Designing a nanobody against a DUF493 domain-containing protein

A tyrosine on a beta strand is the only aromatic residue at the site considered here, which lies on a DUF493 domain-containing protein from Bacteroidota. All structures and binding outcomes below are computed, and none comes from an experiment.

Target sequence: MAPSKIPSSDNQEWWDDFKNLLEDQYDFPSLYLFKFIAPKEQMADLKEVFIGNDINVKASSKGKYQSVTSRILVDSSQEIIDIYQRAGSIEGVISL

Starting nanobody (VHH): EVQLVESGGGLVQAGGSLRLSCVASGIISDDDLLAWYRQPPGNERDWVATIIEDLTLYADSVKGRFTVSRDNAKNTLYLQMNSLEPEDTATYYCWDLGDDIWGQGTLVTVSS

In silico complex, binder last:
């Protein structure tokens, strides 16, 4: 996936293509690595996407930007998509 | 308008090292999110490494072997690649989030 901004949930063609890619690459259940960057002001919202899962947070020395990494055992491609769409609804979140 | 130019690619044997450079035509700063991506032959671009301020992040496949860095005075982003494997063969691109621009790429070929 070419990263940067997460496409709008309204972009059905893109999300359908992504779902097909995930189903081609993974046999579910599978471990999936999520990695995002956000401005620190958005980190509370981003961490809420991962409630119930372990996360690893790194911050720049000035603390302006932080990353969240979480390795999640997902049951389906749709679970991955739901997480990306929730993260993408947060202003300034970048997927890696 | 900012342009990015990658260089430093070439043919190297497995276990070898290369350092890639990405020179920006405009001024870069610590607030700019810069990244390296790679596109293996016949495949999509994969994320390799990201730097913003002093925060560095790496794909699992390169962690411990690759180091991203930048020199703002030279408007240059670097990727130091050590312990290269044939699976690292790809065209490497730098990317700037702010302008959403890519360089033209530099080819790295790792022979076994």

Residues are numbered sequentially along each chain, with no antibody numbering scheme. Every replacement is in the binder, and each mutant is built on and compared with the running best, initially the starting nanobody.

D54H+L55I, in CDR2, is expected to hurt and is dropped. Neither the starting nanobody nor this mutant can be placed reliably on the target, so contacts cannot explain the difference.

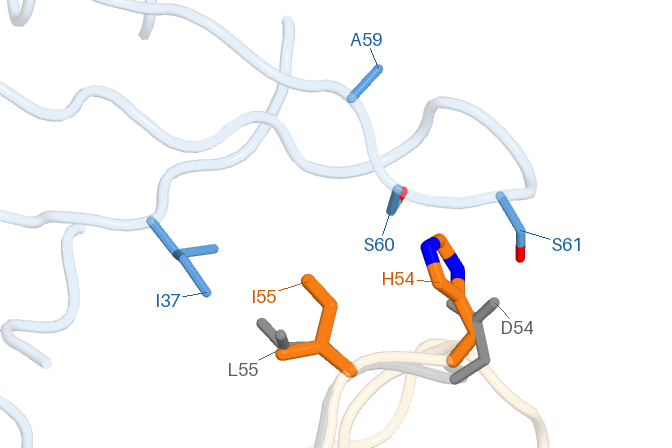
D54H+L55I near target Ile37, Ala59, Ser60 and Ser61, with the old binder laid onto the new pose, old side chains in gray, new ones in orange and target residues in blue. These views use one predicted model apiece and draw its polar contacts as dashes; the text goes by what most predictions agree on, which may be fewer bonds.

With I52V, also in CDR2, the modelled interaction gets stronger, and the mutant becomes the running best. The binder now takes up a well-defined position, with its Val52 against target Tyr65. Valine is isoleucine shortened by one carbon, and the smaller side chain may fit better beside the ring.

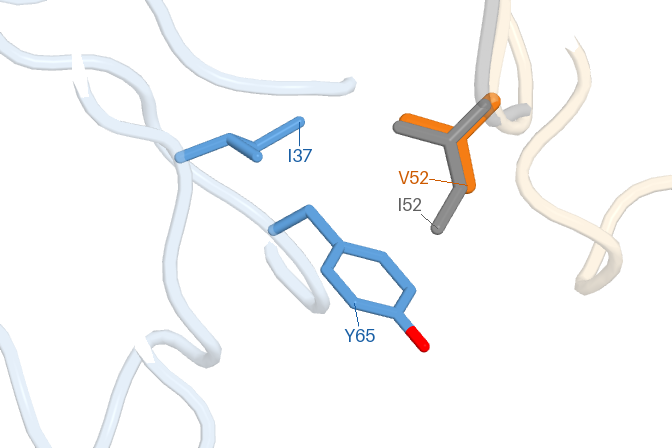
I52V beside target Ile37 and Tyr65.

D31W+T50Y weakens the modelled interaction and is discarded. In the running best, CDR1 Asp31 forms a salt bridge with target Lys64, and CDR2 Thr50 just grazes target Leu96. The mutant has no dependable binding mode, which could reflect the lost charge, the bulk of the new rings, or both.

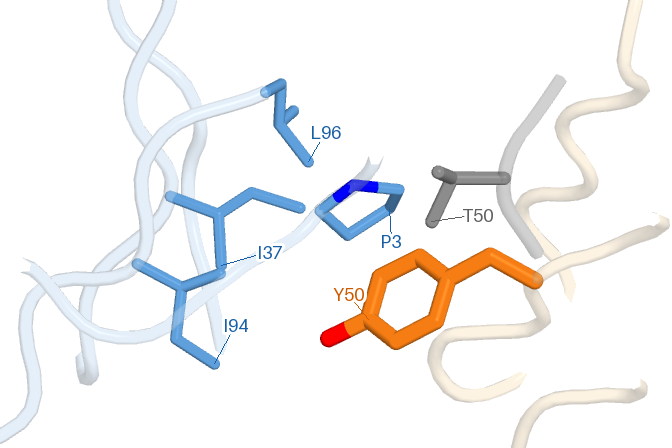
T50Y among target Pro3, Ile37, Ile94 and Leu96.

L57E+L97Y is expected to help, and both replacements are kept. CDR2 Leu57 only brushes the target, whereas Glu57 forms salt bridges with target Lys35 and Lys58, hydrogen bonds to Ser67 and rests against Leu96. An acid plausibly suits this positively charged patch better than a hydrocarbon does. In CDR3, Tyr97 keeps the leucine's contact with target Ile94 and also reaches Lys5. Nearby, binder Leu33 shifts from target Ile37 to Ile94, and binder Thr50 settles against target Leu96. Either replacement could be behind the gain.

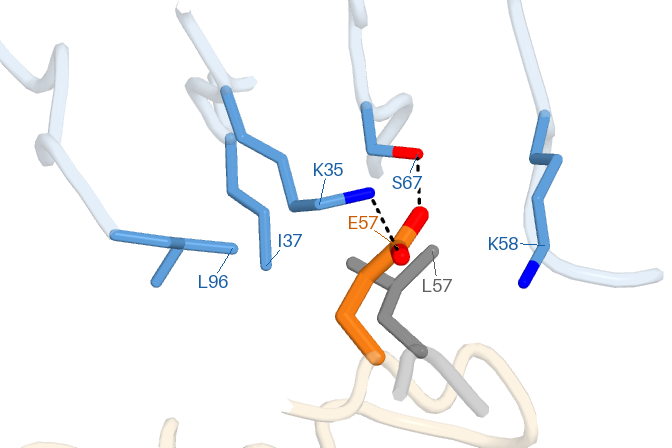
L57E with target Lys35, Lys58, Ser67 and Leu96.

E57R+D100N makes the modelled interaction much weaker, so the running best stands. Binder Glu57 pairs with target Lys35 and Lys58, and CDR3 Asp100 with target Lys5, but the mutant cannot be placed with any certainty. Repulsion between arginine and the lysines is a likely cause, though the second lost acid may contribute.

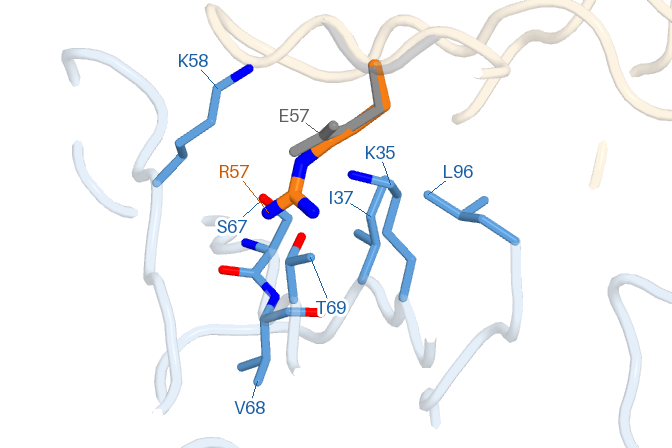
E57R laid onto the earlier pose, near target Lys35, Lys58 and Ser67.

L33I+G98N strengthens the modelled interaction and is carried forward. CDR1 Ile33 lies against target Ile94 just as the leucine does, and CDR3 position 98 makes no lasting contact with either residue in place. The contacts leave this gain unexplained.

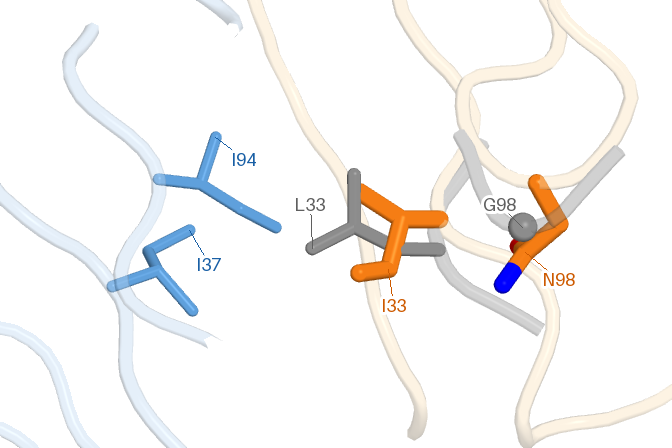
L33I+G98N with target Ile37 and Ile94.

D31S+E53Q is expected to hurt and is not kept. Binder Ser31 trades the salt bridge to target Lys64 for a backbone hydrogen bond to Tyr65. In CDR2, Gln53 retains the glutamate's hydrogen bond to target Ser60 and its contact with Tyr65, but no longer touches Lys64. Removing both acids from around that lysine may be the cost.

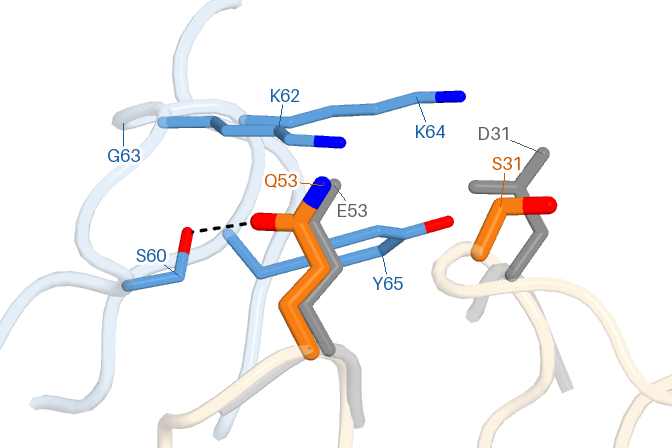
D31S+E53Q near target Ser60, Lys64 and Tyr65.

With D31L, the modelled interaction gets much weaker, and the mutant is set aside. Leu31 cannot replace the salt bridge to target Lys64 and finds no stable partner. The binder shifts, so that its Asp32 takes over the lysine while its Trp47 and Thr50 lose their contacts around target Lys35 and Leu96. As a single replacement, this suggests that Asp31 helps hold the whole binder in register.

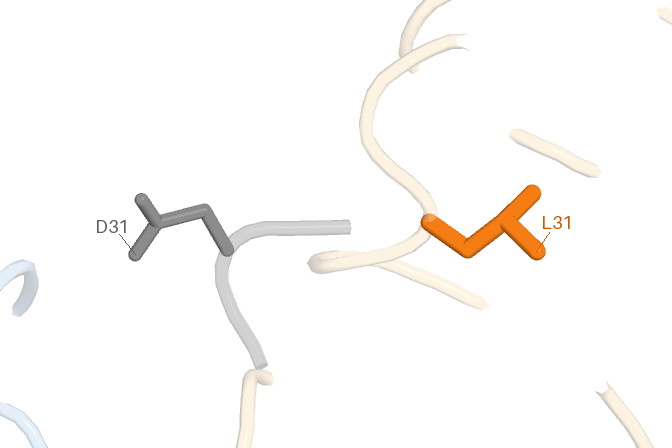
D31L with the old binder laid onto the new pose and no target residue near enough to draw.

T50S+L55F+D100S is expected to hurt considerably and is dropped. Before the change, binder Leu55 nestles among target Ile37, Lys58, Ser60, Tyr65, Gln66 and Ser67, while binder Thr50 touches target Leu96 and binder Asp100 pairs with target Lys5. Afterwards no reliable complex emerges. Phenylalanine may be too large for the leucine's niche, but the three effects cannot be separated.

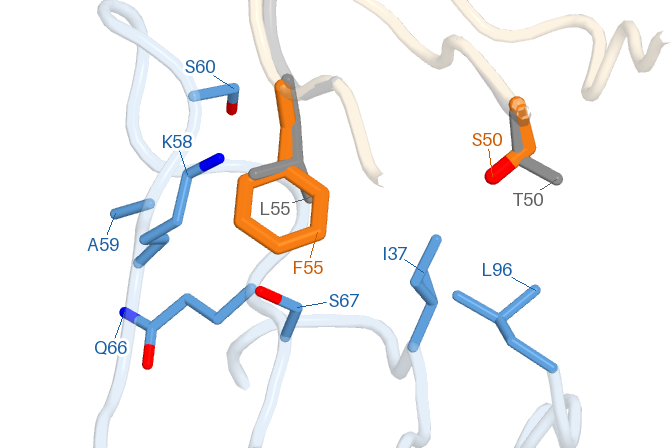
T50S+L55F laid onto the earlier pose, near target Ile37, Lys58, Ser60 and Leu96.

V52L+D54W leaves the modelled interaction far weaker, and the running best is unchanged. Binder Val52 sits against target Tyr65, and binder Asp54 lies along target Ser60 and Ser61, hydrogen bonding to both the side chain and backbone of Ser61. The mutant's position is uncertain. Leucine may crowd the tyrosine, and tryptophan has no carboxylate to accept those hydrogen bonds.

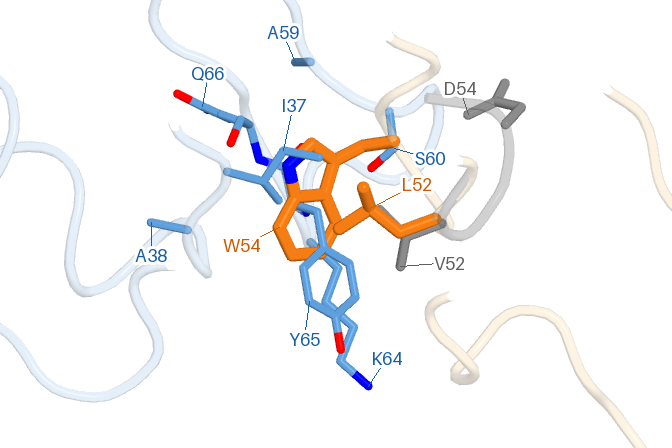
V52L+D54W laid onto the earlier pose, near target Ile37, Ser60 and Tyr65.

For E53G+E57F, the prediction is a much weaker interaction, and neither replacement stays. Binder Glu53 hydrogen bonds to target Ser60, and binder Glu57 engages target Lys35 and Ser67. Neither glycine nor phenylalanine has a side chain capable of these polar contacts, which may be why the mutant finds no convincing place on the target.

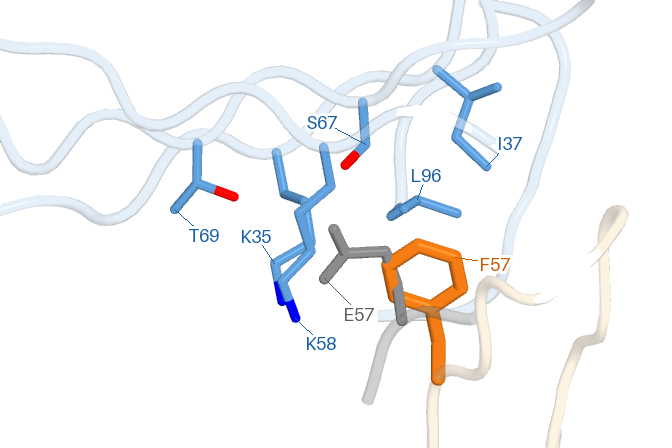
E57F with target Lys35, Lys58, Ser67 and Leu96.

D31P+I33Y+E53G is expected to hurt a great deal and is discarded. Binder Tyr33 keeps the contact with target Ile94, adds one with Tyr65 and hydrogen bonds to the backbone of Gly92. However, binder Pro31 touches target Tyr65 in place of the Lys64 salt bridge, and binder Gly53 loses the hydrogen bond to target Ser60 and hardly reaches Tyr65. These losses appear to outweigh anything the new ring offers.

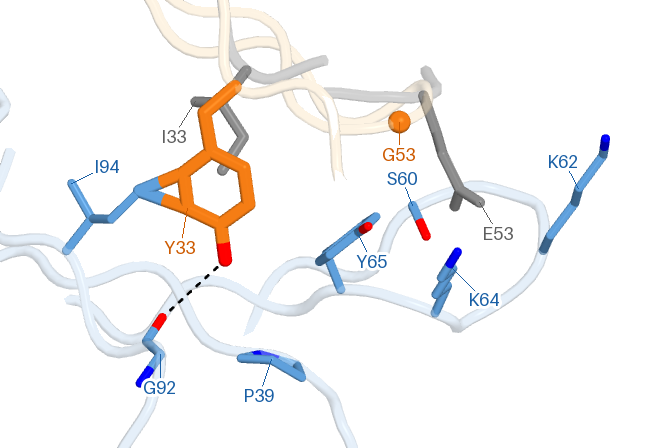
I33Y+E53G near target Ser60, Tyr65, Gly92 and Ile94.

With S29T+D32T+E53Q, the modelled interaction gets stronger, giving a new running best. CDR1 positions 29 and 32 have no persistent target contact before or after. Binder Gln53 preserves the hydrogen bond to target Ser60, and binder Asp31 gains packing and a hydrogen bond with target Tyr65. E53Q also occurs in the unfavorable D31S+E53Q, so the contrast suggests that position 53 can do without its charge while Asp31 remains. Which replacement brings the gain is unresolved.

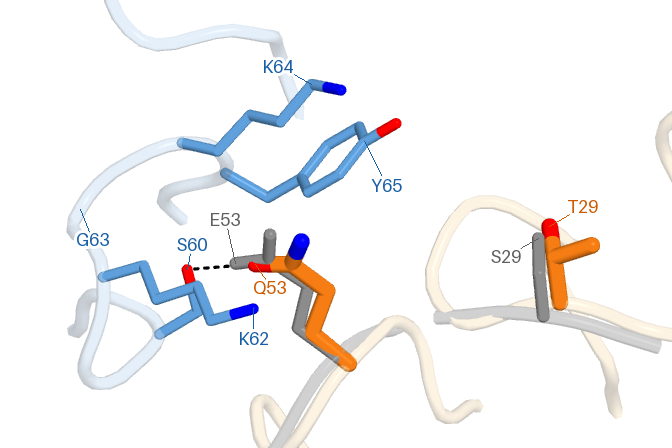
S29T+E53Q with target Ser60, Lys64 and Tyr65.

D54E+L55I+Y97R gives a weaker modelled interaction and is not adopted. Binder Glu54 keeps the hydrogen bonds to target Ser61 but loses the aspartate's close fit along that loop. Binder Ile55 misses target Ile37 and Ser67, which the leucine reaches. Binder Arg97 still touches target Ile94 but leaves Lys5, and the contacts of binder Asp31 with target Tyr65 disappear. Several small losses of fit may add up.

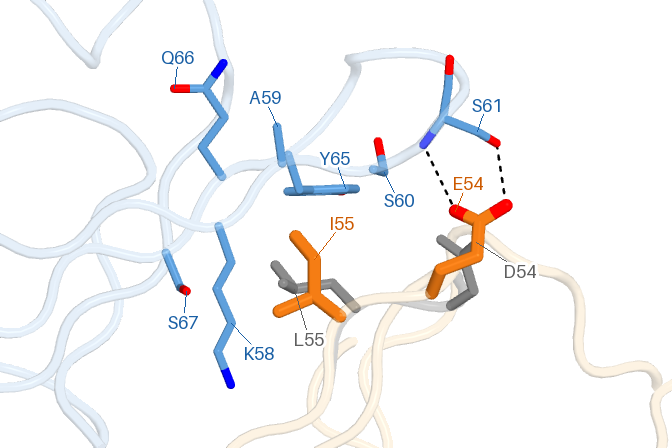
D54E+L55I near target Lys58, Ser60, Ser61 and Tyr65.

D99R+D100G, in CDR3, is expected to help and joins the running best. Binder Asp100 touches target Lys5, whereas Gly100 has no regular partner, and position 99 has none in either form. Binder Trp95 and Tyr97 also let go of that lysine, while binder Thr50 gains a contact with target Ile37. The contacts do not clearly explain the gain, but they suggest that holding Lys5 is dispensable.

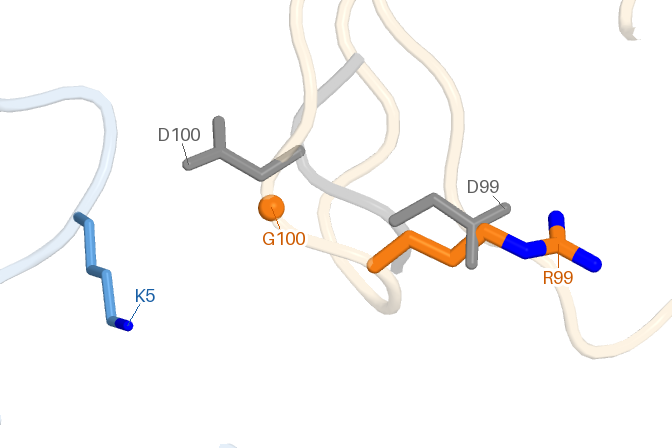
D99R+D100G with target Lys5.

With I33L+Y97W, the modelled interaction gets weaker, and the running best is retained. Binder Leu33 touches target Ile94 as the isoleucine does. Binder Trp97 keeps the tyrosine's contact with Ile94 and extends to target Pro3 and Ser4. Binder Tyr37, Trp95 and Trp102 also meet that proline, though Trp95 leaves the serine. The added packing brings no predicted benefit, and the cause of the loss is unclear.

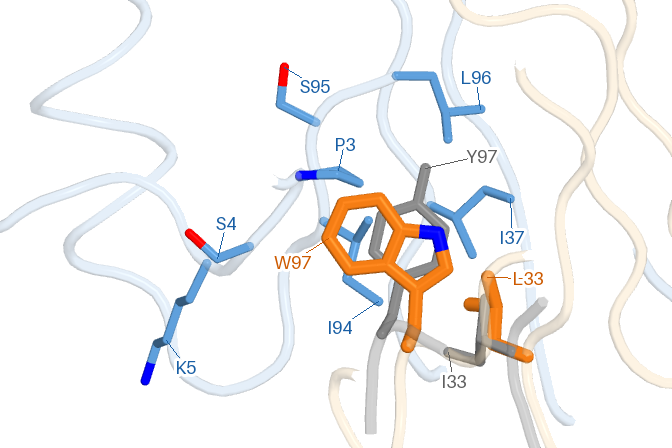
I33L+Y97W near target Pro3, Ser4 and Ile94.

The best design overall carries S29T+D32T+L33I+I52V+E53Q+L57E+L97Y+G98N+D99R+D100G. Its modelled interaction is far stronger than that of the starting nanobody, and its interface is predicted with confidence.

Final sequence: EVQLVESGGGLVQAGGSLRLSCVASGIITDDTILAWYRQPPGNERDWVATIVQDLTEYADSVKGRFTVSRDNAKNTLYLQMNSLEPEDTATYYCWDYNRGIWGQGTLVTVSS

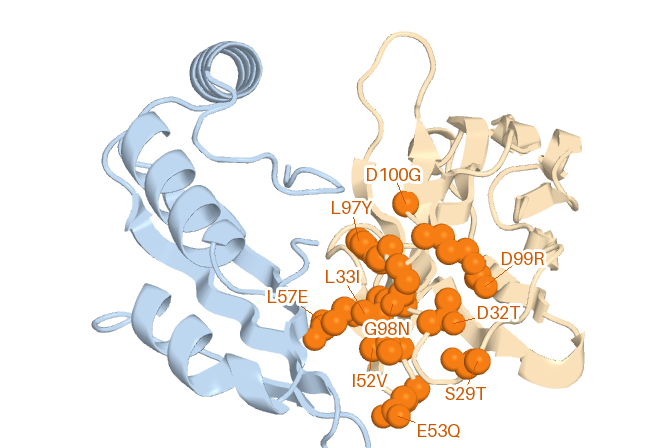
The whole final complex, with the target in pale blue, the binder in pale orange and side chains that differ from the start as orange spheres.

Against this target, the predictions favor acids facing the site's basic residues: binder Asp31 at target Lys64 and binder Glu57 at target Lys35, along with the untested framework Asp60 at target Arg71. CDR2 carries much of the interface and appears to need a close fit. The favored side chains are a small hydrophobic Val52 against target Tyr65, a glutamine or glutamate at 53 bonding to target Ser60, a short acidic Asp54 at target Ser61, and Leu55 between target Ile37, Lys58 and Tyr65. Around this core, binder Ile33 and Tyr97 cover target Ile94, and binder Trp47 and Thr50 cover target Leu96.

The predictions disfavor giving up Asp31. With less certainty, since these replacements come in combinations, they also disfavor a basic or aromatic residue at binder position 57, glycine at 53, and bulkier side chains at 50, 52, 54 and 55. They give little reason to seek more contact with the target's N-terminal segment.